# Shaping an antibody against a bacterial glyoxalase-family protein

Our starting design was an antibody Fv that gripped its target, a bacterial glyoxalase/bleomycin resistance protein/dioxygenase, with both chains. The light chain (LC) lay across the target's strands and an adjoining helix, while the heavy chain (HC) held a short helix and the loop after it.

Target: MKRFHIALAVANLDDSIADYSRRLGQPPSAIVPGKYAMWRTDLLNFSINETPAQAGQLRHVGFEDDSAAAYSSSVDVNGLEWELFSAAEQDARIVSTYGKAVRSTPL

Starting design: VH: EVKLVESGGGLVKPGGSLKLSCAASGFTLSSFILSWVRQTADKRLEWVASINLVGTAFYSGSVKGRFTISRDIARNILYLQMSSLRSEDTAMYYCARTKLGSSGFEHWGQGTLVTVSS VL: DVVVTQTPLSLPVSLGDQASISCRSSEVVVDLDFDIHLEWYLQKPGQSPKLLIYKGRLPNPGVPDRFSGSGSGTDFTLKISRVEAEDLGVYYCFDSKYVPMKFGGGTKLEIK

The predicted pose of the binder on its target:
């Protein structure tokens, strides 16, 4: 399974969650209150971080790929970072940093 | 070609006001985070203020309430309005623009000197 | 406010030496998307600062490959594998994750 990954900086997490959930047609797959949200659709891994000073900035792109053995990245000709990671690795990072409270509960 | 050119520095008395300008070319201001960074005589660098893509301003504690960052999108000019100036505000003031996809200041102007002295 | 600590404050070298500069932030500068909000700058005498390393490890275009950044969490290192005369100046790290953003105090790289 391979998803295209996009990471944005946002000003307000809750406002962004409401807006992006509407646009993507589903609630977030993971939320860390006041900090982070991520959606996994069939084709997309879309993540946001609440960093108001950087709001509106595209931070990086990449691929979520189940065959990826480890996180890696490279930089394209324009200086944009491209990441490669598995869904399991992304999930483990979220849990290890913020513990059990970071997983969204059923709504 | 990205260029940033600061102007408006000079000598000013304590309690005075000064407005700095940063003329930008080679990019659109609304597409990047813009900042003012100052350097004192001891070579320390201090982030002063930033304005994000939607125009929201952020300030260091040392200048909050006294300085205002703003931008004129139509003219492609960044401003720093300085009020209630103090001797510790004496510095070289740089305008800086972030790199695509990061918070790093990829482009800097040459700086404009502000001296606050009796 | 975060505190950013750079060591050493002065680093005398001979040309051709390896140099290593440390930067520590009082708060974690890595976010949940693996982005590192730590930058390195070089200011040569009479010039504006120039970006060397962004995202803690990525060289800015045009930066020679003798410069490398590494680290994680709160602790970061800039290394120069073989110092050249054009590398002399003051190096600054910058924590850009938190407001107010903070520079380190600087490290002067100079000839012994």
């Amino acid at each position: 399974m391979k998803r295209f990954h996009i990471a944005l900086a946002v000003a307000n997490l809750d406002d962004s969650i409401a807006d992006y959930s509407r646009r993507l047609g589903q609630p977030p797959s993971a939320i860390v209150p006041g900090k982070y949200a991520m959606w996994r659709t069939d084709l997309l891994n879309f993540s946001i971080n609440e960093t108001p000073a950087q709001a509106g900035q595209l931070r990086h792109v990449g691929f979520e790929d189940d065959s990826a053995a480890a996180y890696s990245s490279s930089v394209d000709v324009n200086g944009l970072e491209w990441e490669l990671f598995s869904a399991a690795e992304q999930d483990a990072r979220i849990v290890s940093t913020y513990g059990k409270a970071v997983r969204s509960t059923p709504l | 070609e990205v260029k940033l050119v600061e102007s408006g520095g000079g000598l000013v008395k304590p309690g005075g006001s000064l407005k700095l300008s940063c003329a930008a070319s080679g990019f659109t201001l609304s597409s990047f985070i813009l900042s003012w960074v100052r350097q004192t005589a001891d070579k320390r660098l201090e982030w002063v203020a930033s304005i994000n893509l939607v125009g929201t301003a952020f300030y260091s504690g040392s200048v909050k309430g006294r300085f205002t960052i703003s931008r004129d999108i139509a003219r492609n000019i960044l401003y720093l309005q300085m009020s209630s100036l103090r001797s510790e505000d004496t510095a070289m003031y740089y305008c800086a623009r972030t790199k695509l996809g990061s918070s790093g200041f990829e482009h800097w102007g040459q700086g404009t000197l502000v001296t606050v002295s009796s | 406010d975060v505190v950013v600590t750079q060591t050493p404050l002065s680093l005398p070298v001979s040309l051709g030496d390896q140099a290593s500069i440390s930067c520590r932030s009082s708060e974690v500068v890595v976010d949940l998307d693996f982005d590192i909000h730590l930058e390195w700058y070089l200011q040569k005498p009479g010039q504006s600062p120039k970006l060397l390393i962004y995202k803690g490890r990525l060289p800015n275009p045009g930066v020679p490959d003798r410069f490398s950044g590494s680290g994680s969490g709160t602790d970061f290192t800039l290394k120069i594998s073989r110092v050249e005369a054009e590398d002399l100046g003051v190096y600054y790290c910058f924590d850009s994750k938190y407001v107010p953003m903070k520079f380190g105090g600087g490290t002067k790289l100079e000839i012994k």

Numbering runs sequentially along each chain, and residues without HC or LC belong to the target. The heavy chain covered P52 through Q57, three CDR-L1 aspartates clustered around R59, and two basic CDR-L2 residues paired with E81. Every structure and binding change here was computed, and none was checked by measurement.

## 1. HC I33R + HC F58T + LC V99G

HC I33 rested against Q54 and Q57, HC F58 covered P52 and A53, and LC V99 grazed A53. The binding prediction was a large loss. No reliable pose emerged, so contacts could not explain it.

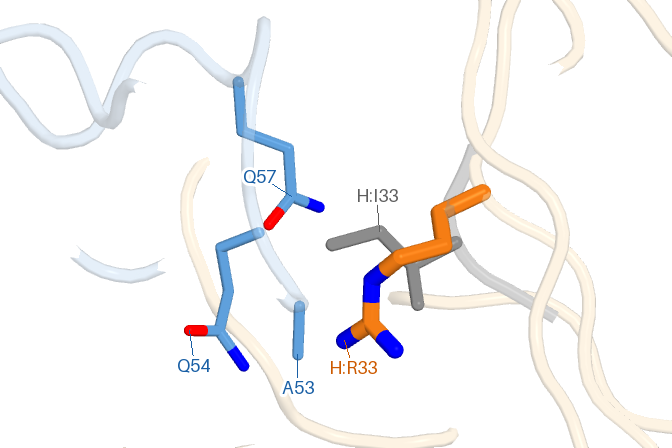
HC I33R near A53, Q54 and Q57, with the old side chain gray, the new one orange and target residues blue. In every panel, a dashed line is a polar contact in that particular model; the text goes by what most predictions agree on, which may be fewer bonds.

## 2. HC N52G + HC L100R

In CDR-H2, HC N52 hydrogen-bonded to the P52 backbone; in CDR-H3, HC L100 brushed N78 and G79. The pair was predicted to be detrimental. Glycine made no lasting contact and arginine only skimmed Q57, so the missing hydrogen bond plausibly mattered.

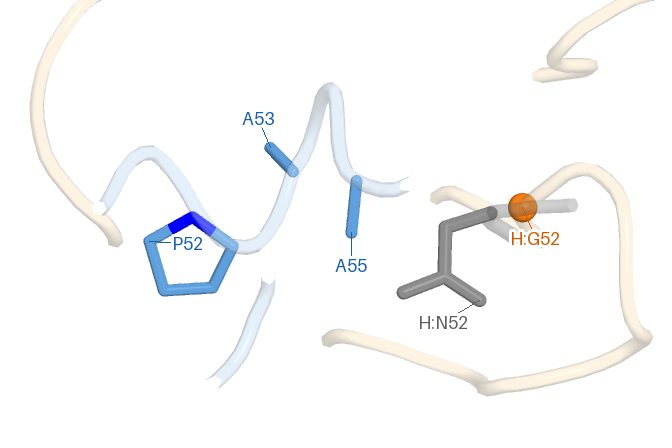
HC N52G beside P52, A53 and A55.

## 3. HC T98H + LC D33Q

HC T98 grazed Q57, while LC D33 hydrogen-bonded to S47 and N49 and paired with R59. As modelled, this variant may well have bound less tightly than the working design. Both replacements made only glancing contacts, suggesting that the aspartate's polar network was missed.

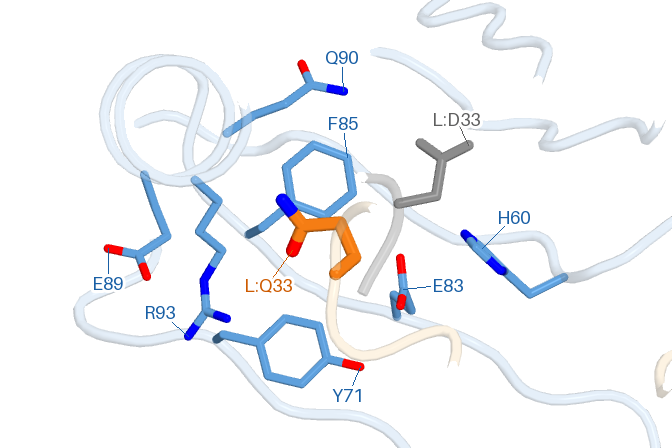
LC D33Q near H60, E83, F85 and Q90.

## 4. HC N52W + LC D33S + LC S96N

HC N52 held the P52 backbone, LC D33 engaged S47, N49 and R59, and LC S96 brushed Q54. These substitutions produced much weaker predicted binding. The complex could not be placed confidently, leaving the cause open.

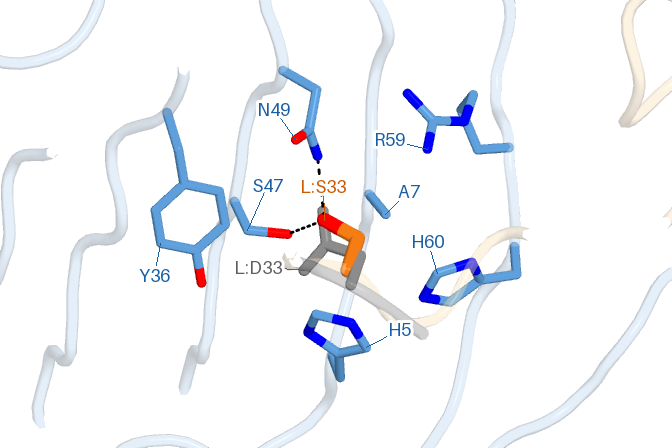
LC D33S near S47, N49, R59 and H60.

## 5. LC D31N

LC D31, in CDR-L1, leaned on N49 and formed a salt bridge with R59. The computed call was a large gain, and this became the working design.

Asparagine stayed against N49. Both LC positions 31 and 33 gave up their salt bridges, but the LC L32 backbone now bonded to N49, and HC S103 to R59. Asparagine keeps aspartate's shape without its charge, so it may have eased repulsion within this acidic loop and let it settle better.

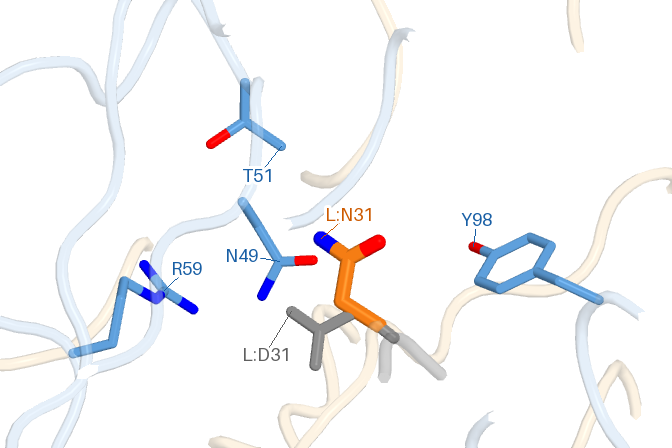
LC D31N with N49, T51, R59 and Y98.

## 6. LC N31K

The new LC N31 sat against N49. Lysine there was predicted to be strongly detrimental. With no dependable pose, we could only infer that a long, positive side chain fitted poorly near R59.

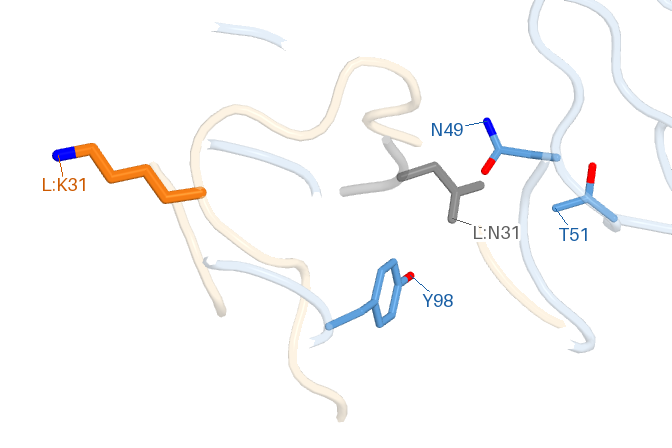
LC N31K, laid onto the earlier design's pose, near N49, T51 and Y98.

## 7. HC I33Q + HC N52Y + HC L100I

HC I33 met Q54, HC N52 bonded to P52, and HC L100 skimmed N78 through L80. This variant was expected to bind far less tightly. It found no convincing pose, so the contacts offered no explanation.

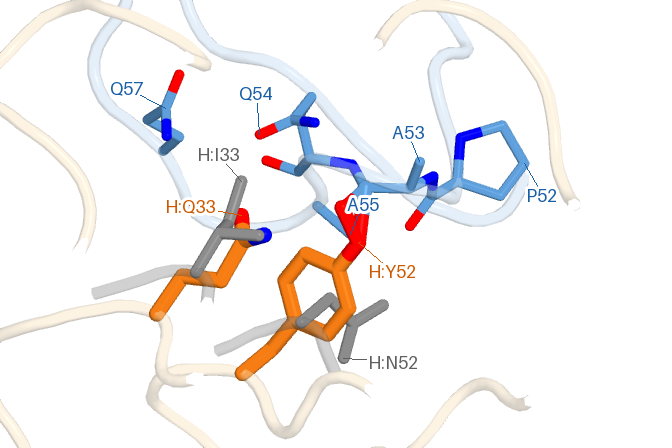
HC N52Y and HC I33Q around P52, Q54 and Q57.

## 8. HC G101N + LC S96D

HC G101, in CDR-H3, lightly touched Q57 through R59 and L80; LC S96, in CDR-L3, bonded to Q54 through its backbone. The pair produced tighter predicted binding and was carried forward.

HC N101 hydrogen-bonded to the L58 backbone and nestled against L80, while LC D96 kept the Q54 bond. Asparagine plausibly filled space that glycine had left empty, although neither substitution was tested alone.

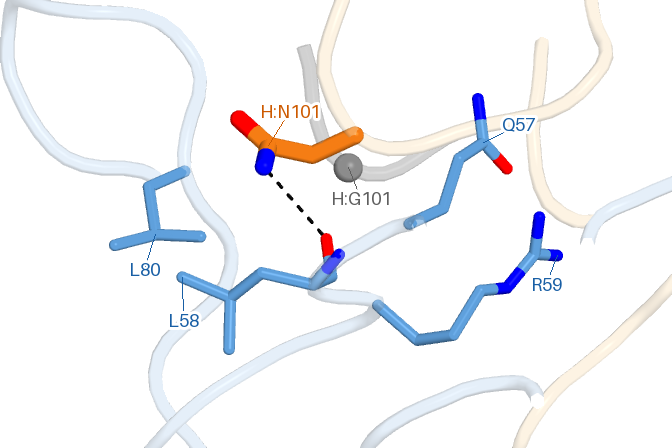
HC G101N among Q57, L58, R59 and L80.

## 9. HC I33L + HC S102Q + LC N31T

HC I33 contacted Q54 and Q57, the HC S102 backbone bonded to Q57, and LC N31 met N49. The prediction was a loss. Leucine shifted to A53, glutamine lost the Q57 bond, and threonine stayed on N49 while LC L32 lost its bond there. Those backbone bonds may have been the cost.

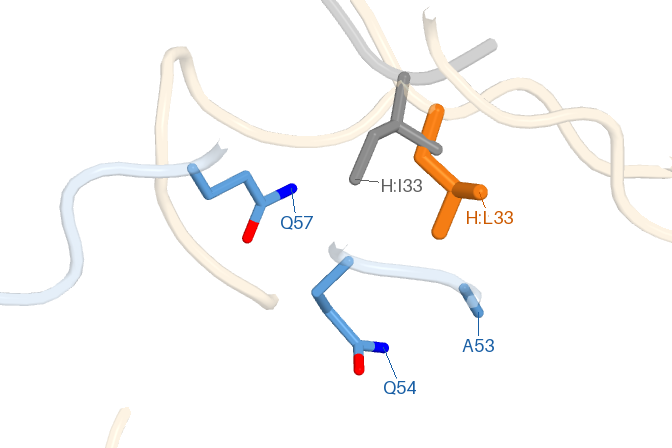
HC I33L beside A53, Q54 and Q57.

## 10. HC L53Y + HC F58A

HC L53 lay on G56, and HC F58 on P52 and A53. The change was computed to be very detrimental. Tyrosine reached Q57 too, but alanine kept only A53, and HC N52 lost its bond. CDR-H2 had apparently loosened its hold on P52.

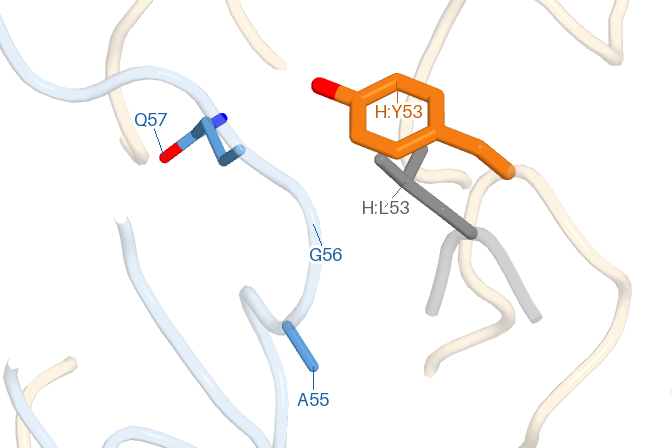
HC L53Y near A55, G56 and Q57.

## 11. HC S103L + LC Y54F + LC K55G

HC S103 bonded to R59, and framework residue LC Y54 to the G79 backbone. LC K55 held both E81 and the R59 backbone. The modelled variant bound much less tightly. Leucine lay against Q54 and R59, but all those polar links disappeared, probably more than packing could repay.

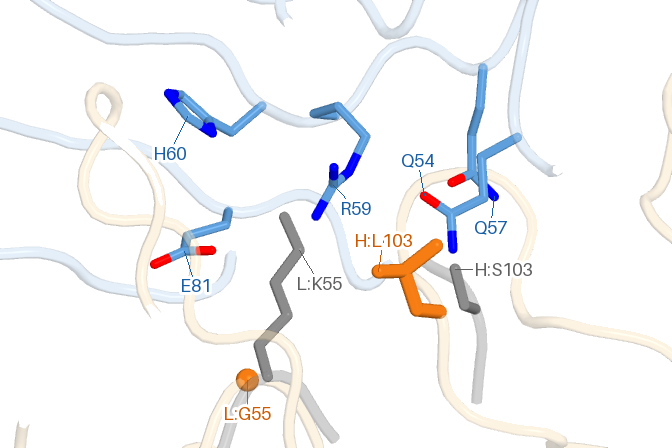
HC S103L and LC K55G with Q54, R59 and E81.

## 12. HC I33L + LC K55N

HC I33 rested on Q54 and Q57, while LC K55 bridged R59 and E81. The result was weaker predicted binding. Leucine scarcely reached the target, and asparagine kept only a hydrogen bond to E81, suggesting that lysine's length and charge were useful.

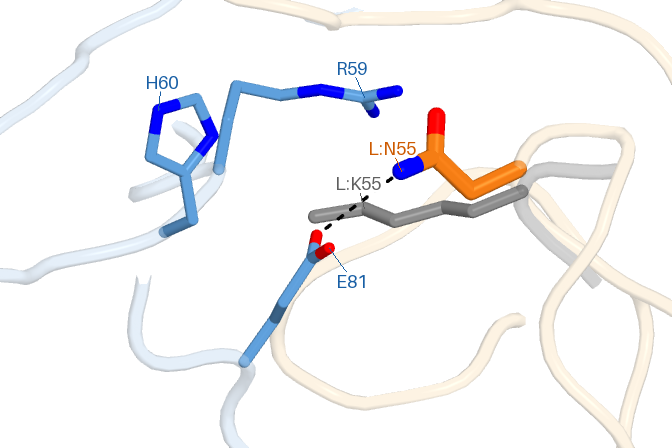
LC K55N near R59, H60 and E81.

## 13. HC L53I + HC V54L + LC L32A

HC L53 touched G56, and HC V54 had no stable contact. LC L32 lay against Y36, R93, I94, T97 and Y98, its backbone bonded to N49. The computed call was a gain, and all three substitutions entered the working design.

Isoleucine kept G56, leucine reached A55, and alanine retained Y36, I94 and Y98, while LC D33 regained its N49 bond. Either added CDR-H2 packing or a less crowded CDR-L1 could have helped.

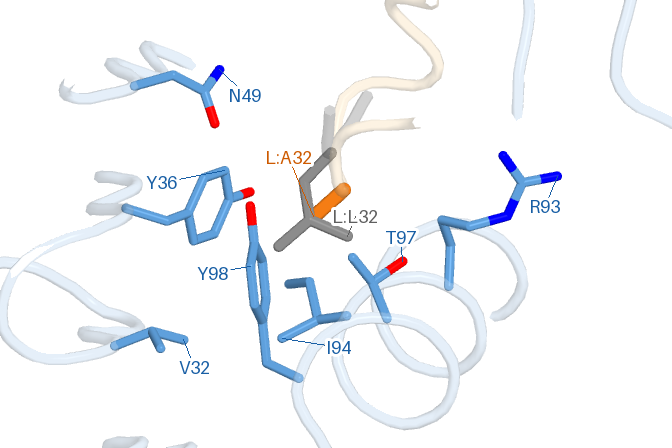
LC L32A among Y36, R93, I94, T97 and Y98.

## 14. HC N52R + HC L54F + HC N101D

HC N52 bonded to P52, HC L54 touched A55, and HC N101 engaged L58 and L80. The combination was predicted to be highly detrimental. Arginine kept the P52 bond, but phenylalanine lost contact, and aspartate traded the L58 backbone for that of E81. Extra bulk may have displaced CDR-H2, since HC I53 also left G56.

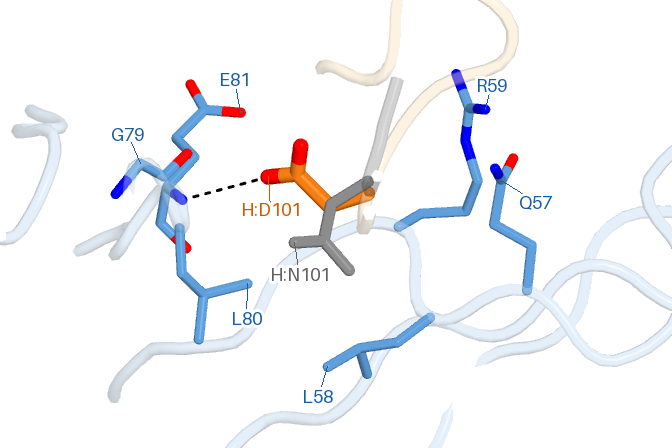
HC N101D near L58, R59, L80 and E81.

## 15. HC L54Y + HC F58L

HC L54 sat on A55, and HC F58 on P52 and A53. This variant was expected to bind far less tightly. Tyrosine moved to G56 and leucine kept both partners, but HC N52 lost its bond, hinting at a shifted loop.

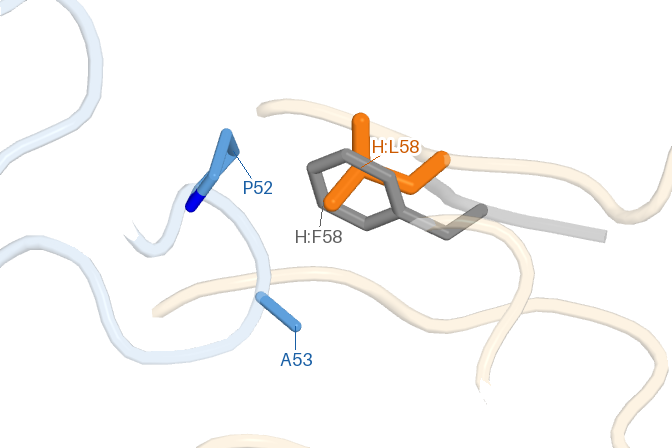
HC F58L beside P52 and A53.

## 16. HC S103W + LC D33E

HC S103 bonded to R59, and LC D33 to S47, N49 and H60. The pair produced weaker computed binding. Tryptophan covered Q54 and R59, and glutamate bonded to Y36, S47 and Q90 and paired with R59. However, CDR-H3 lost bonds to Q57 and L58, which perhaps outweighed those additions.

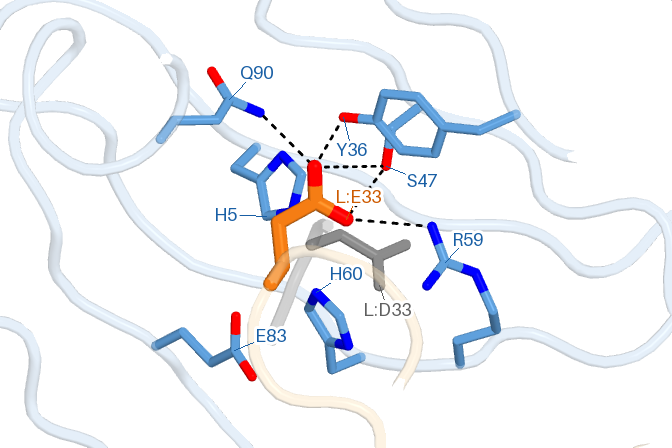
LC D33E among Y36, S47, R59 and Q90.

## 17. HC F58M + HC S102G + LC Y54F

HC F58 covered P52 and A53, HC S102 bonded to Q57, and LC Y54 now only grazed V75 and G79. The prediction was a loss. Methionine kept both partners and phenylalanine brushed V75, but glycine lost the Q57 bond and HC N101 left L58 and L80. CDR-H3 may have become too flexible.

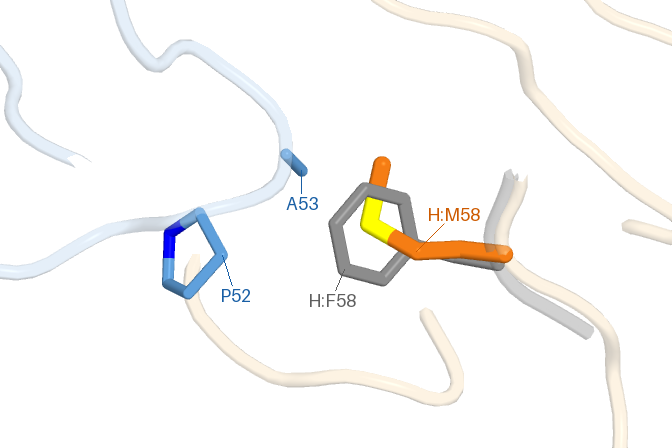
HC F58M beside P52 and A53.

## 18. HC S103D + LC D33S

HC S103 held R59, while LC D33 bonded to S47, N49 and H60. The pair was predicted to be detrimental. Yet the new aspartate formed a salt bridge with R59, and the new serine kept those hydrogen bonds. The local contacts did not explain this result.

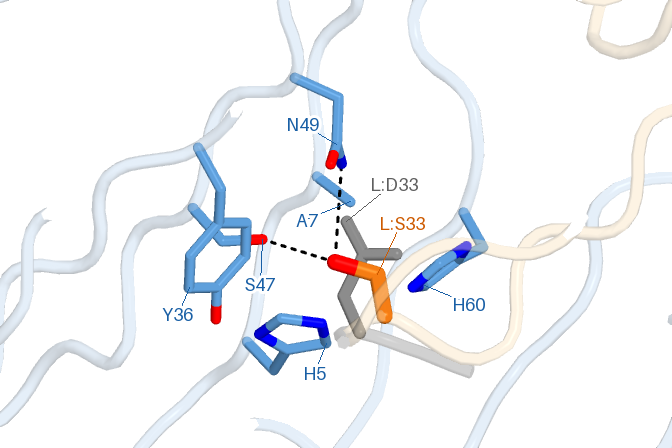
LC D33S with S47, N49 and H60.

## What this target wants from a binder

The best design was variant 13, carrying HC L53I + HC V54L + HC G101N + LC D31N + LC L32A + LC S96D. It had a confidently modelled interface and was predicted to bind far better than the start.

Final design: VH: EVKLVESGGGLVKPGGSLKLSCAASGFTLSSFILSWVRQTADKRLEWVASINILGTAFYSGSVKGRFTISRDIARNILYLQMSSLRSEDTAMYYCARTKLNSSGFEHWGQGTLVTVSS VL: DVVVTQTPLSLPVSLGDQASISCRSSEVVVNADFDIHLEWYLQKPGQSPKLLIYKGRLPNPGVPDRFSGSGSGTDFTLKISRVEAEDLGVYYCFDDKYVPMKFGGGTKLEIK

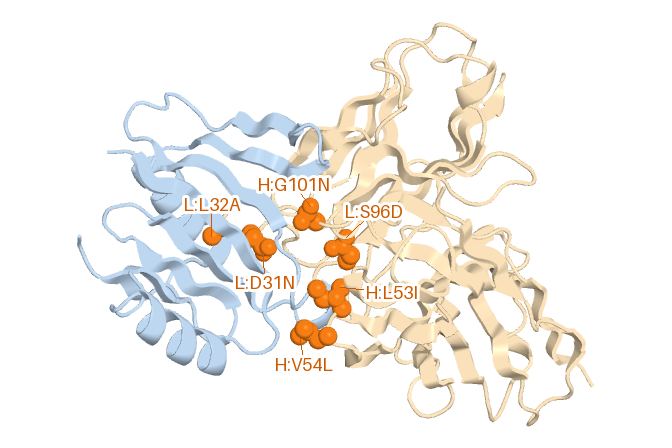
The final complex, with the target pale blue, the binder pale orange and side chains that differ from the start as orange spheres.

In CDR-L1, the predictions favored neutral asparagine at LC 31 against N49, the only gain traced to one substitution. Alanine sufficed at LC 32, aspartate remained preferred at LC 33, and the untested LC F34 and LC D35 supplied broad aromatic packing and a salt bridge to R59. In CDR-L2, the long, positive LC K55 and LC R57 held E81.

On the heavy chain, the predictions favored branched aliphatic residues at HC 33, 53 and 54, phenylalanine at HC 58, and small polar residues at HC 52 and 101 through 103, bonding to P52, Q57, L58 and R59.

They disfavored aspartate or lysine at LC 31, bulk at HC 52 or 103, aromatics at HC 53 or 54, and shortening LC K55, although all but the first of these lessons came from combined substitutions. Extra salt bridges to R59 were no guarantee of tighter predicted binding; preserving the surrounding hydrogen bonds appeared the better guide.